User: The target is the core-binding domain of the tyrosine recombinase XerD from Chlorobaculum tepidum: EPWRKTLETFLNYLTLERNFSGNTRASYLNDLGRYLAWLHECGVKPEEAAPGDIRKFIQELHEIGLEASSIARNISAIRSFHKFLL

The starting binder is a nanobody: EVQLVESGGGLVQPGGSLRLSCAASGFTFIQYAMSWVRQAPGKGLEWIGRIWGSLPPKYNPSLKSLVTISRDNSKNTLYLQMNSLRAEDTATYYCARAPPYFTGTSIDDLDYWGQGTTVTVSS

Computed backbone of the complex, before any changes:
Amino acid sequence: EPWRKTLETFLNYLTLERNFSGNTRASYLNDLGRYLAWLHECGVKPEEAAPGDIRKFIQELHEIGLEASSIARNISAIRSFHKFLL
Amino acid sequence: EVQLVESGGGLVQPGGSLRLSCAASGFTFIQYAMSWVRQAPGKGLEWIGRIWGSLPPKYNPSLKSLVTISRDNSKNTLYLQMNSLRAEDTATYYCARAPPYFTGTSIDDLDYWGQGTTVTVSS
């Protein structure tokens, strides 16, 4: 999908520049992969995502039954990814 | 170990209906996109549709009027409802799972497949 290369670049940045572990990389891949796929299915480009789009995604995570700690981890990953995009 | 087991296939008359089931185990069912794919005798794989999260199911446009995909997360079961069946719908029907960051819209991305269940529509 169009977002995959950007995500790989971000994860490689975290691995190489910030010395992230393989387990942390895998967790970010799963969390951000779901987020970016969600945006794509909703017709939202990652660089154009608004706070409302992110809130809708967080609501989706609640709806499918993710635990609060998993949702918090998703929020952190999403913030880090968007900071990287800037 | 990931397992997907289809059931509900069999012989049906043209114009009939059939509901297929796919029992899933070995993974957290609600977190994965699930797809149906079929293969008619002597033909290639044909993607039918997928269900992912709370989003509406997405279908192959050529099959959209004939099928409905649903799932029951409490039973870890995926369903395919087929209506107004025709002889050309004779095929082996597979359920398949996409990896966590895939949405199940491409056959090449599906990582685990069931053994399939055969539907025969005879005149």
């Amino acid at each position: 999908e169009p977002w995959r290369k950007t995500l790989e670049t971000f994860l490689n940045y975290l691995t190489l520049e910030r010395n992230f572990s393989g387990n942390t990389r895998a967790s970010y891949l799963n969390d951000l992969g779901r987020y970016l796929a969600w945006l794509h299915e909703c017709g939202v480009k990652p660089e154009e995502a608004a706070p409302g789009d992110i809130r809708k995604f967080i609501q989706e995570l609640h709806e499918i039954g993710l635990e609060a700690s998993s949702i918090a981890r998703n929020i952190s990953a999403i913030r880090s990814f968007h900071k990287f995009l800037l | 170990e990931v397992q997907l087991v289809e059931s509900g296939g069999g012989l049906v008359q043209p114009g009939g209906s059939l509901r297929l089931s796919c029992a899933a185990s070995g993974f957290t069912f609600i977190q994965y996109a699930m797809s149906w794919v079929r293969q008619a005798p002597g033909k290639g794989l044909e993607w039918i549709g997928r269900i992912w999260g709370s989003l509406p199911p997405k279908y192959n446009p050529s099959l959209k009027s004939l099928v409905t995909i649903s799932r029951d997360n409490s039973k870890n079961t995926l369903y395919l409802q087929m209506n107004s069946l025709r002889a050309e719908d004779t095929a082996t029907y597979y359920c398949a799972r996409a990896p966590p960051y895939f949405t199940g819209t491409s056959i090449d991305d599906l990582d685990y497949w069931g053994q399939g269940t055969t539907v025969t529509v005879s005149s």

Where do they meet?

Model: The site is largely helical. The nanobody's CDR1 reaches target Arg34, Ile64 and Leu66; CDR2 covers target Ala37, Trp38, Glu41 and Glu60; and CDR3 lies around target Trp3, Arg4, Leu29 and Asn30. Numbering is sequential along each chain, with no antibody scheme. Every structure and binding outcome here is computed rather than measured. Each trial builds on, and is compared with, the best design so far, called the baseline.

User: Is the interaction with the target likely to be reinforced by I30L+F102W?

Model: No, likely left as is. Binder Leu30 rests on target Ile64 just as isoleucine does. Binder Trp102 keeps phenylalanine's contact with target Arg4 and adds Trp3, without evident benefit. Neither substitution is kept.

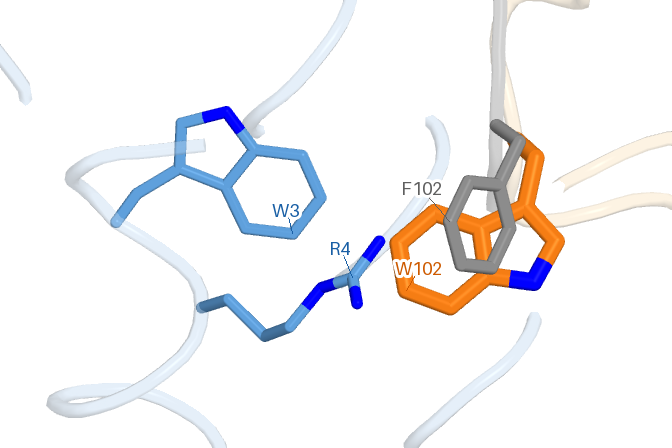
F102W beside target Trp3 and Arg4, with the old side chain gray, the new one orange and target residues blue. The close-ups each come from a single predicted structure, whose polar contacts are dashed; only those that persist from model to model count as bonds in the text.

User: Is Q31W likely to make the binder stickier?

Model: No, probably less sticky, though this is uncertain. Binder Trp31 retains glutamine's backbone hydrogen bond to target Arg34 and contact with Leu66, and adds packing on Arg34 and Ile64. These contacts do not explain a loss. The baseline stands.

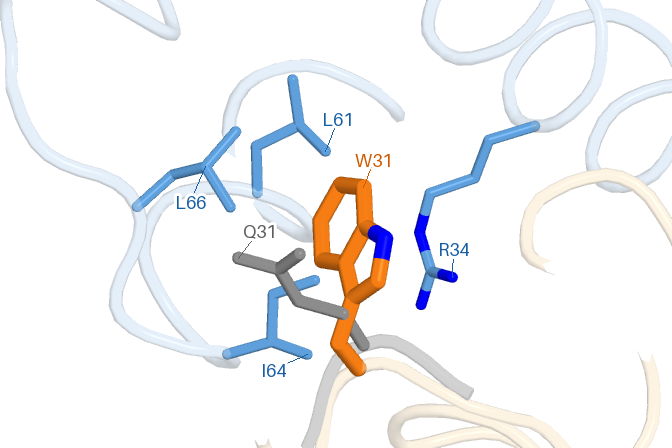
Q31W with target Arg34, Leu61, Ile64 and Leu66.

User: Identify the impact of W52F+Y101L on binding strength.

Model: Predicted binding strength is about the same, so neither is adopted. Binder Phe52 covers target Ala37, Trp38 and Glu41 like tryptophan, and adds Arg34. Binder Leu101 keeps target Trp3 and Leu29 but loses Gly33. The substitutions may each be neutral, or may offset one another.

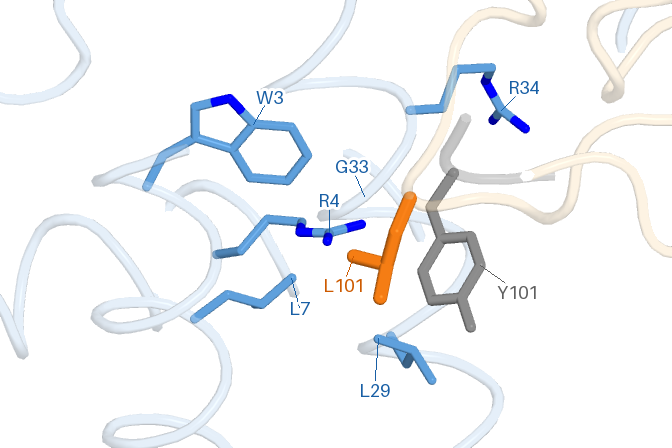
Y101L near target Trp3, Leu29, Gly33 and Arg34.

User: Is P100F+Y101F likely to reinforce the interaction?

Model: No, likely to undermine it. Binder Pro100 touches target Asn30, while phenylalanine adds packing and a backbone hydrogen bond with Arg34. Binder Phe101 gains target Asn30 and Arg34 but leaves Trp3. This trial cannot separate their effects, and both are dropped.

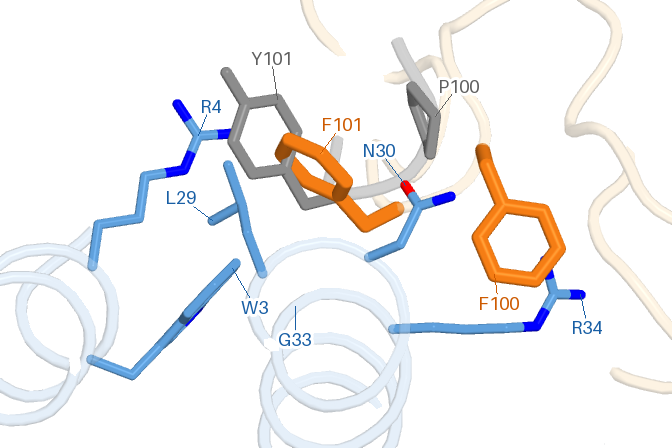
P100F+Y101F among target Trp3, Leu29, Asn30 and Arg34.

User: Would T103K+T105R make the binder stickier?

Model: No, likely far less sticky. In the baseline, which stays, binder Thr103 touches target Glu41 and binder Thr105 has no consistent partner. The variant cannot be placed reliably on the target. Long, positive side chains may disturb CDR3, but that is conjecture.

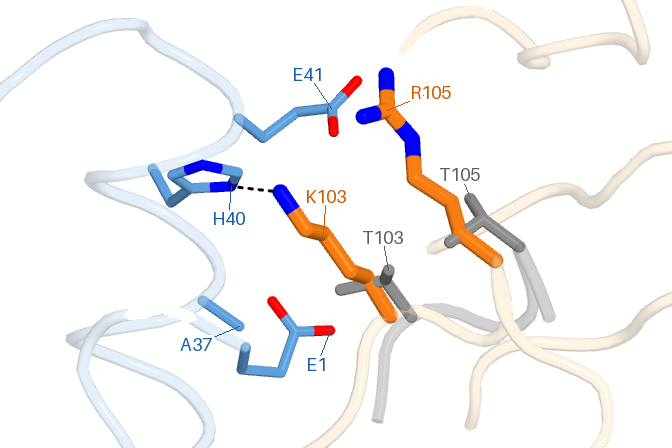
T103K+T105R with target Glu1, Ala37, His40 and Glu41.

User: What is the impact of W52F+P100D on binding strength?

Model: Predicted strength falls sharply, and the pair is discarded. No dependable complex emerges to show what becomes of the packing around target Trp38 and Asn30. Since W52F is tolerated alongside Y101L, suspicion falls on exchanging the binder's rigid proline for a charged aspartate.

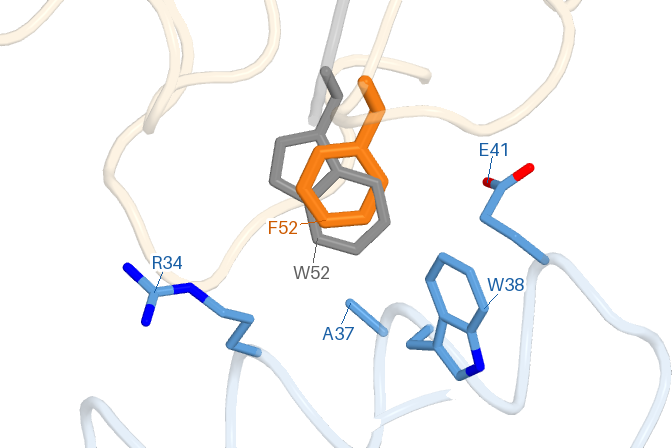
W52F with target Arg34, Ala37, Trp38 and Glu41.

User: Is the interaction likely to be reinforced by Y101F alone?

Model: No, likely undermined. Without its hydroxyl, the binder's ring still meets target Leu29 and Gly33 but loses Trp3. New contacts from binder Thr103 to target Ala37 and Glu41 apparently do not compensate. Leucine also lacks the hydroxyl yet is tolerated with W52F, so the reason is unclear. Tyrosine stays.

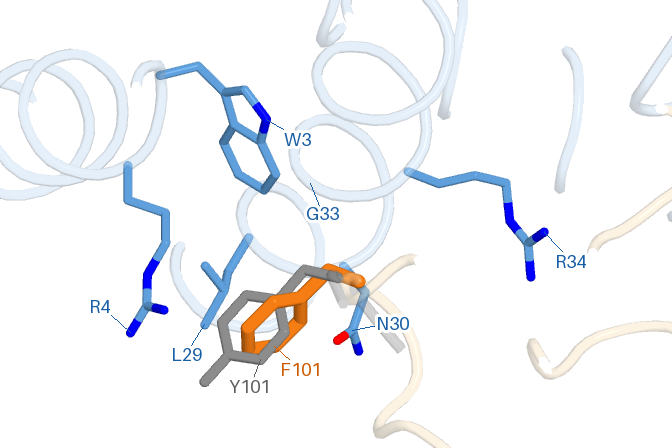
Y101F near target Trp3, Leu29 and Gly33.

User: Is A98G+P100F likely to make the binder stickier?

Model: No, likely much less sticky, so the baseline holds. Binder Ala98 has no stable target contact and Pro100 leans on target Asn30; with both replaced, the binding arrangement is unresolved. Adding glycine while removing proline may leave the loop too flexible.

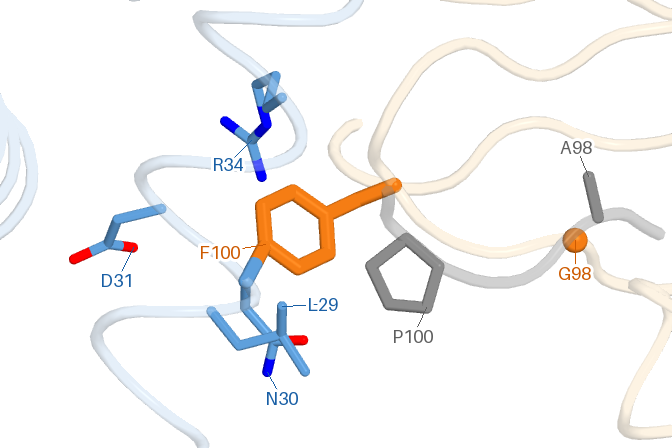
A98G+P100F with target Leu29, Asn30, Asp31 and Arg34.

User: Identify the impact of I30R+P100Y on binding strength.

Model: Predicted strength increases greatly, and this becomes the baseline. Binder Arg30 preserves the packing on target Ile64. Binder Tyr100 keeps proline's contact with target Asn30 and adds packing and a backbone hydrogen bond with Arg34, which binder Trp52 and Tyr101 now also touch. Aromatic rings suit arginine's flat, charged group, a plausible explanation, although neither substitution is isolated here.

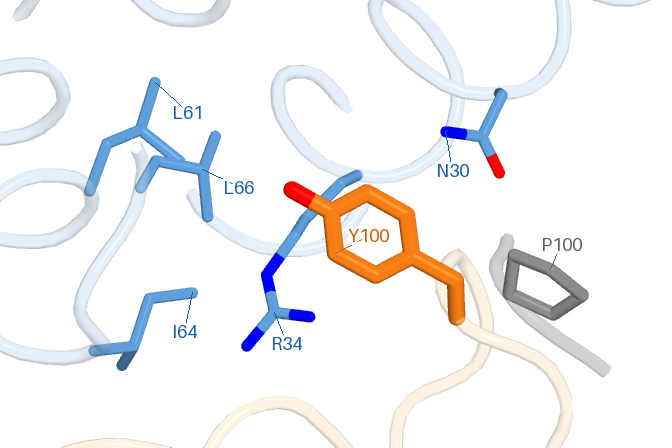
P100Y among target Asn30, Arg34, Leu61, Ile64 and Leu66.

User: Is Y100S likely to reinforce the interaction?

Model: No, likely to undermine it severely. Serine hydrogen-bonds to target Asn30 but gives up tyrosine's hold on Arg34. Binder Gln31 and Trp52 lose their contacts with that arginine too, suggesting that the ring helps organize its neighbors. Tyrosine is retained.

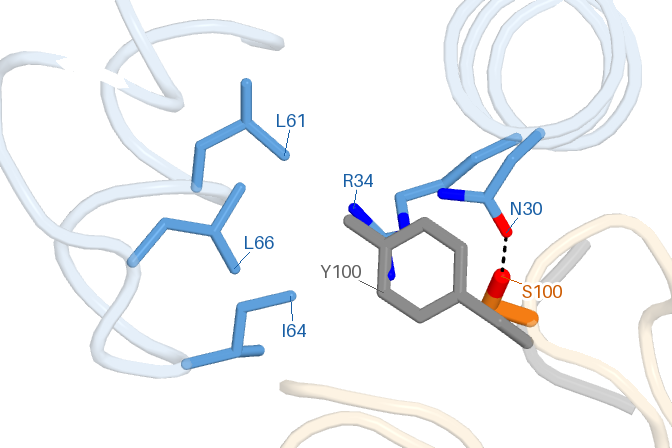
Y100S near target Asn30 and Arg34.

User: Would Q31D+Y101L make the binder stickier?

Model: No, likely far less sticky, and neither carries forward. In the baseline, binder Gln31 engages target Arg34, Ile64 and Leu66, while binder Tyr101 spans target Leu29, Asn30, Gly33 and Arg34. The variant has no trustworthy placement. Aspartate may be costly beside hydrophobic residues, but either substitution could be responsible.

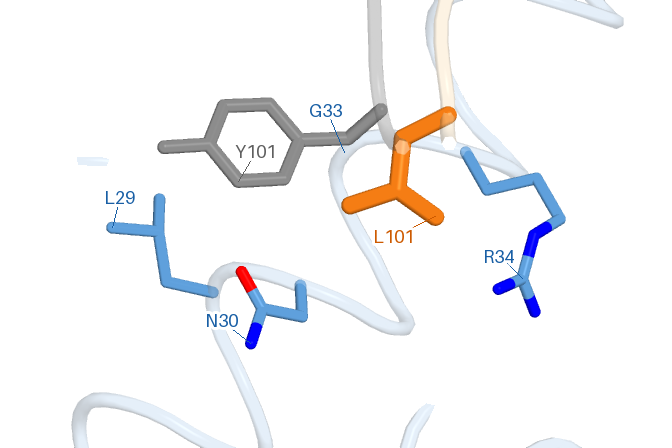
Y101L with target Leu29, Asn30, Gly33 and Arg34.

User: How does Y100D affect binding strength?

Model: Predicted strength drops steeply. Aspartate forms a salt bridge with target Arg34 in place of tyrosine's packing and backbone hydrogen bond. Binder Trp52 also loses target Arg34, and binder Gln31 loses target Ile64. Charge pairing seems a poor replacement for the ring's broad surface, so tyrosine stays.

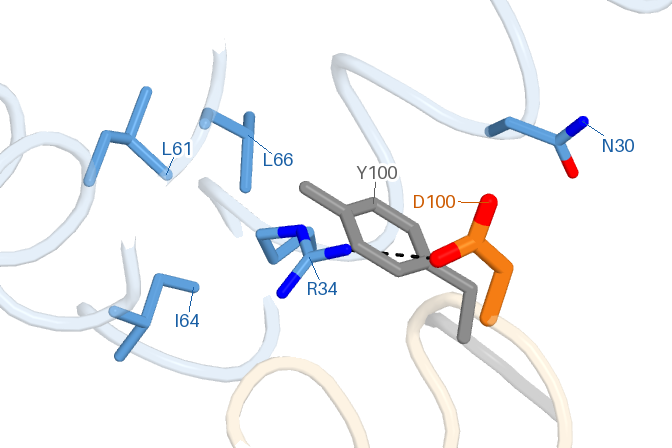
Y100D near target Asn30, Arg34 and Ile64.

User: Is the interaction likely to be reinforced by R30T+Q31S?

Model: No, likely undermined. Binder Thr30 hydrogen-bonds to the backbone of target Ile64, and binder Ser31 keeps the backbone bond to target Arg34. However, the pair no longer packs against target Ile64 and Leu66, perhaps because the side chains are too short. The baseline is unchanged.

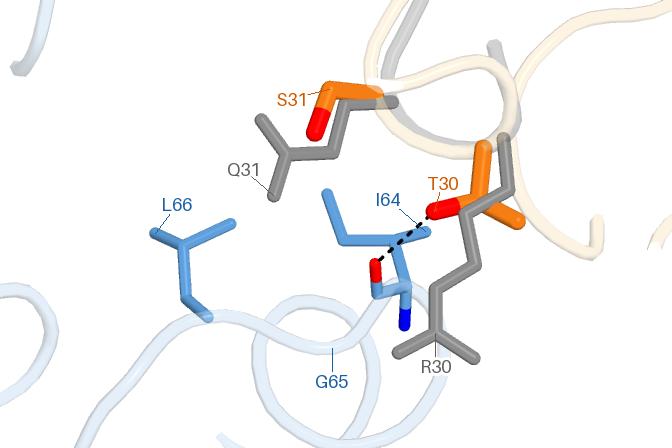
R30T+Q31S beside target Ile64, Gly65 and Leu66.

User: Is L55F likely to make the binder stickier?

Model: Yes, likely stickier, and it joins the baseline. Where binder Leu55 touches only target Glu41, phenylalanine also reaches Trp38 and Cys42. The larger ring probably covers this partly hydrophobic stretch of helix more fully.

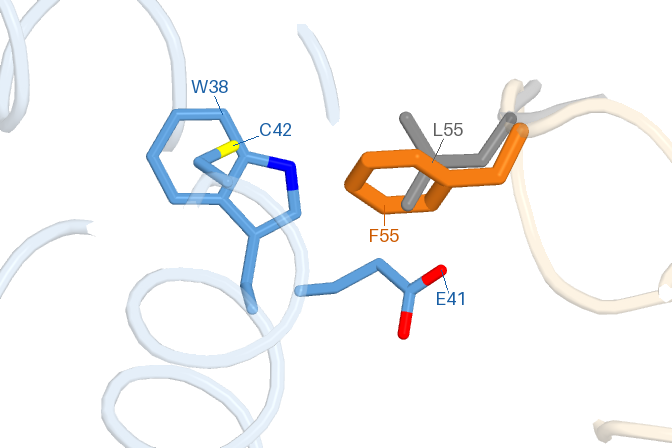
L55F with target Trp38, Glu41 and Cys42.

User: Identify the impact of S54T+D109E on binding strength.

Model: Predicted strength increases slightly, and both are kept. Binder Thr54 preserves serine's hydrogen bonds to target Glu60, loses the one to Glu63, and packs against both glutamates. Binder Asp109 sits near the like-charged target Glu1, whereas its replacement grazes target Arg4. Either the added methyl group or eased repulsion could contribute.

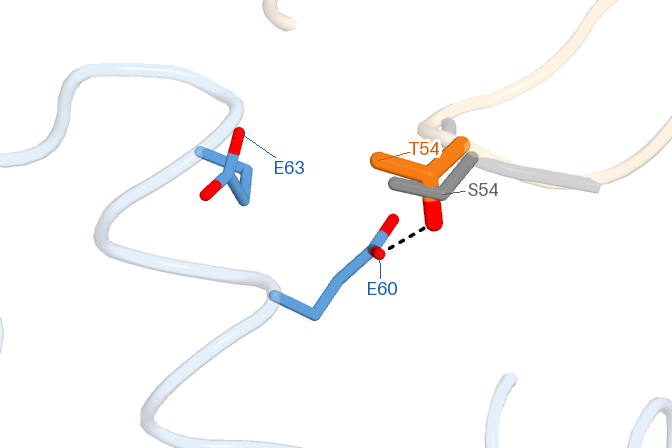
S54T beside target Glu60 and Glu63.

User: Is G53Y+T54N likely to reinforce the interaction?

Model: No, likely to undermine it greatly, and both are rejected. Binder Gly53 only skims the target, while tyrosine hydrogen-bonds to target Arg34 and presses on Trp38 and Ile64. Binder Asn54 keeps a hydrogen bond to target Glu60 but loses threonine's backbone bond and packing, and binder Gln31 lets go of target Arg34 and Leu66. The added bulk may displace the loops, despite new contacts elsewhere.

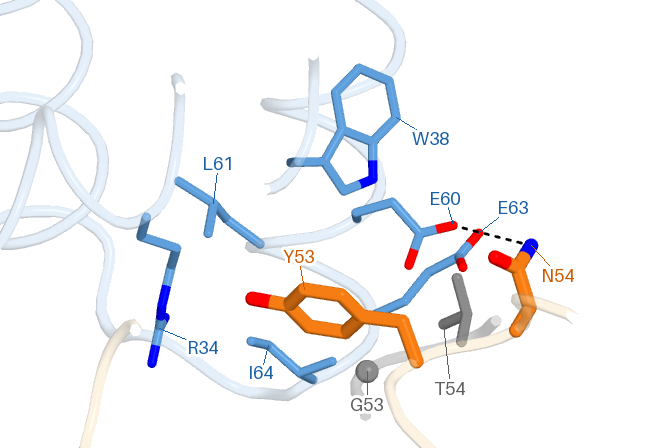
G53Y+T54N among target Arg34, Trp38, Glu60 and Ile64.

User: Which design comes out best?

Model: The one carrying I30R+S54T+L55F+P100Y+D109E, which has a confidently modelled interface and is predicted to bind far better than the start: EVQLVESGGGLVQPGGSLRLSCAASGFTFRQYAMSWVRQAPGKGLEWIGRIWGTFPPKYNPSLKSLVTISRDNSKNTLYLQMNSLRAEDTATYYCARAPYYFTGTSIDELDYWGQGTTVTVSS

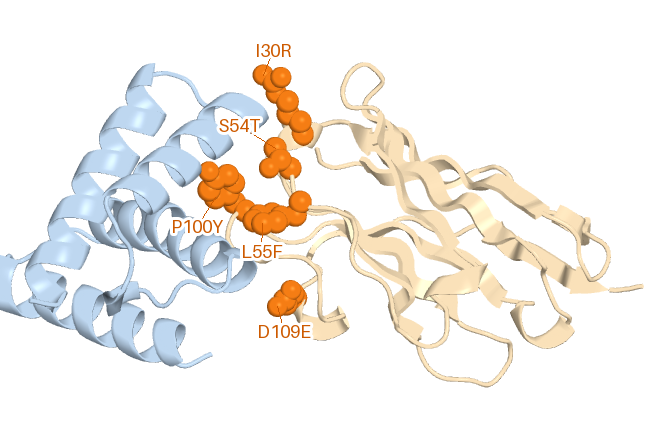
The final complex, with the target pale blue, the binder pale orange and side chains that differ from the start as orange spheres.

User: What does this target want from a binder?

Model: The predictions favor aromatic rings around target Arg34, supplied by binder Trp52, Tyr100 and Tyr101, and another at binder position 55 against target Trp38 and Cys42. They also favor the long polar binder residues Arg30 and Gln31 over the target's Ile64 and Leu66 patch, and a small hydroxyl side chain at binder position 54 facing target Glu60. Binder Arg50 and Lys58 form salt bridges with target Glu41, though no trial varies them.

On the binder, the predictions argue against serine or aspartate at 100, phenylalanine at 101 and probably tryptophan at 31. Paired substitutions also cast doubt on bulk at 53, aspartate at 31, glycine at 98 and positive charges at 103 and 105. Extra contacts alone do not ensure stronger predicted binding.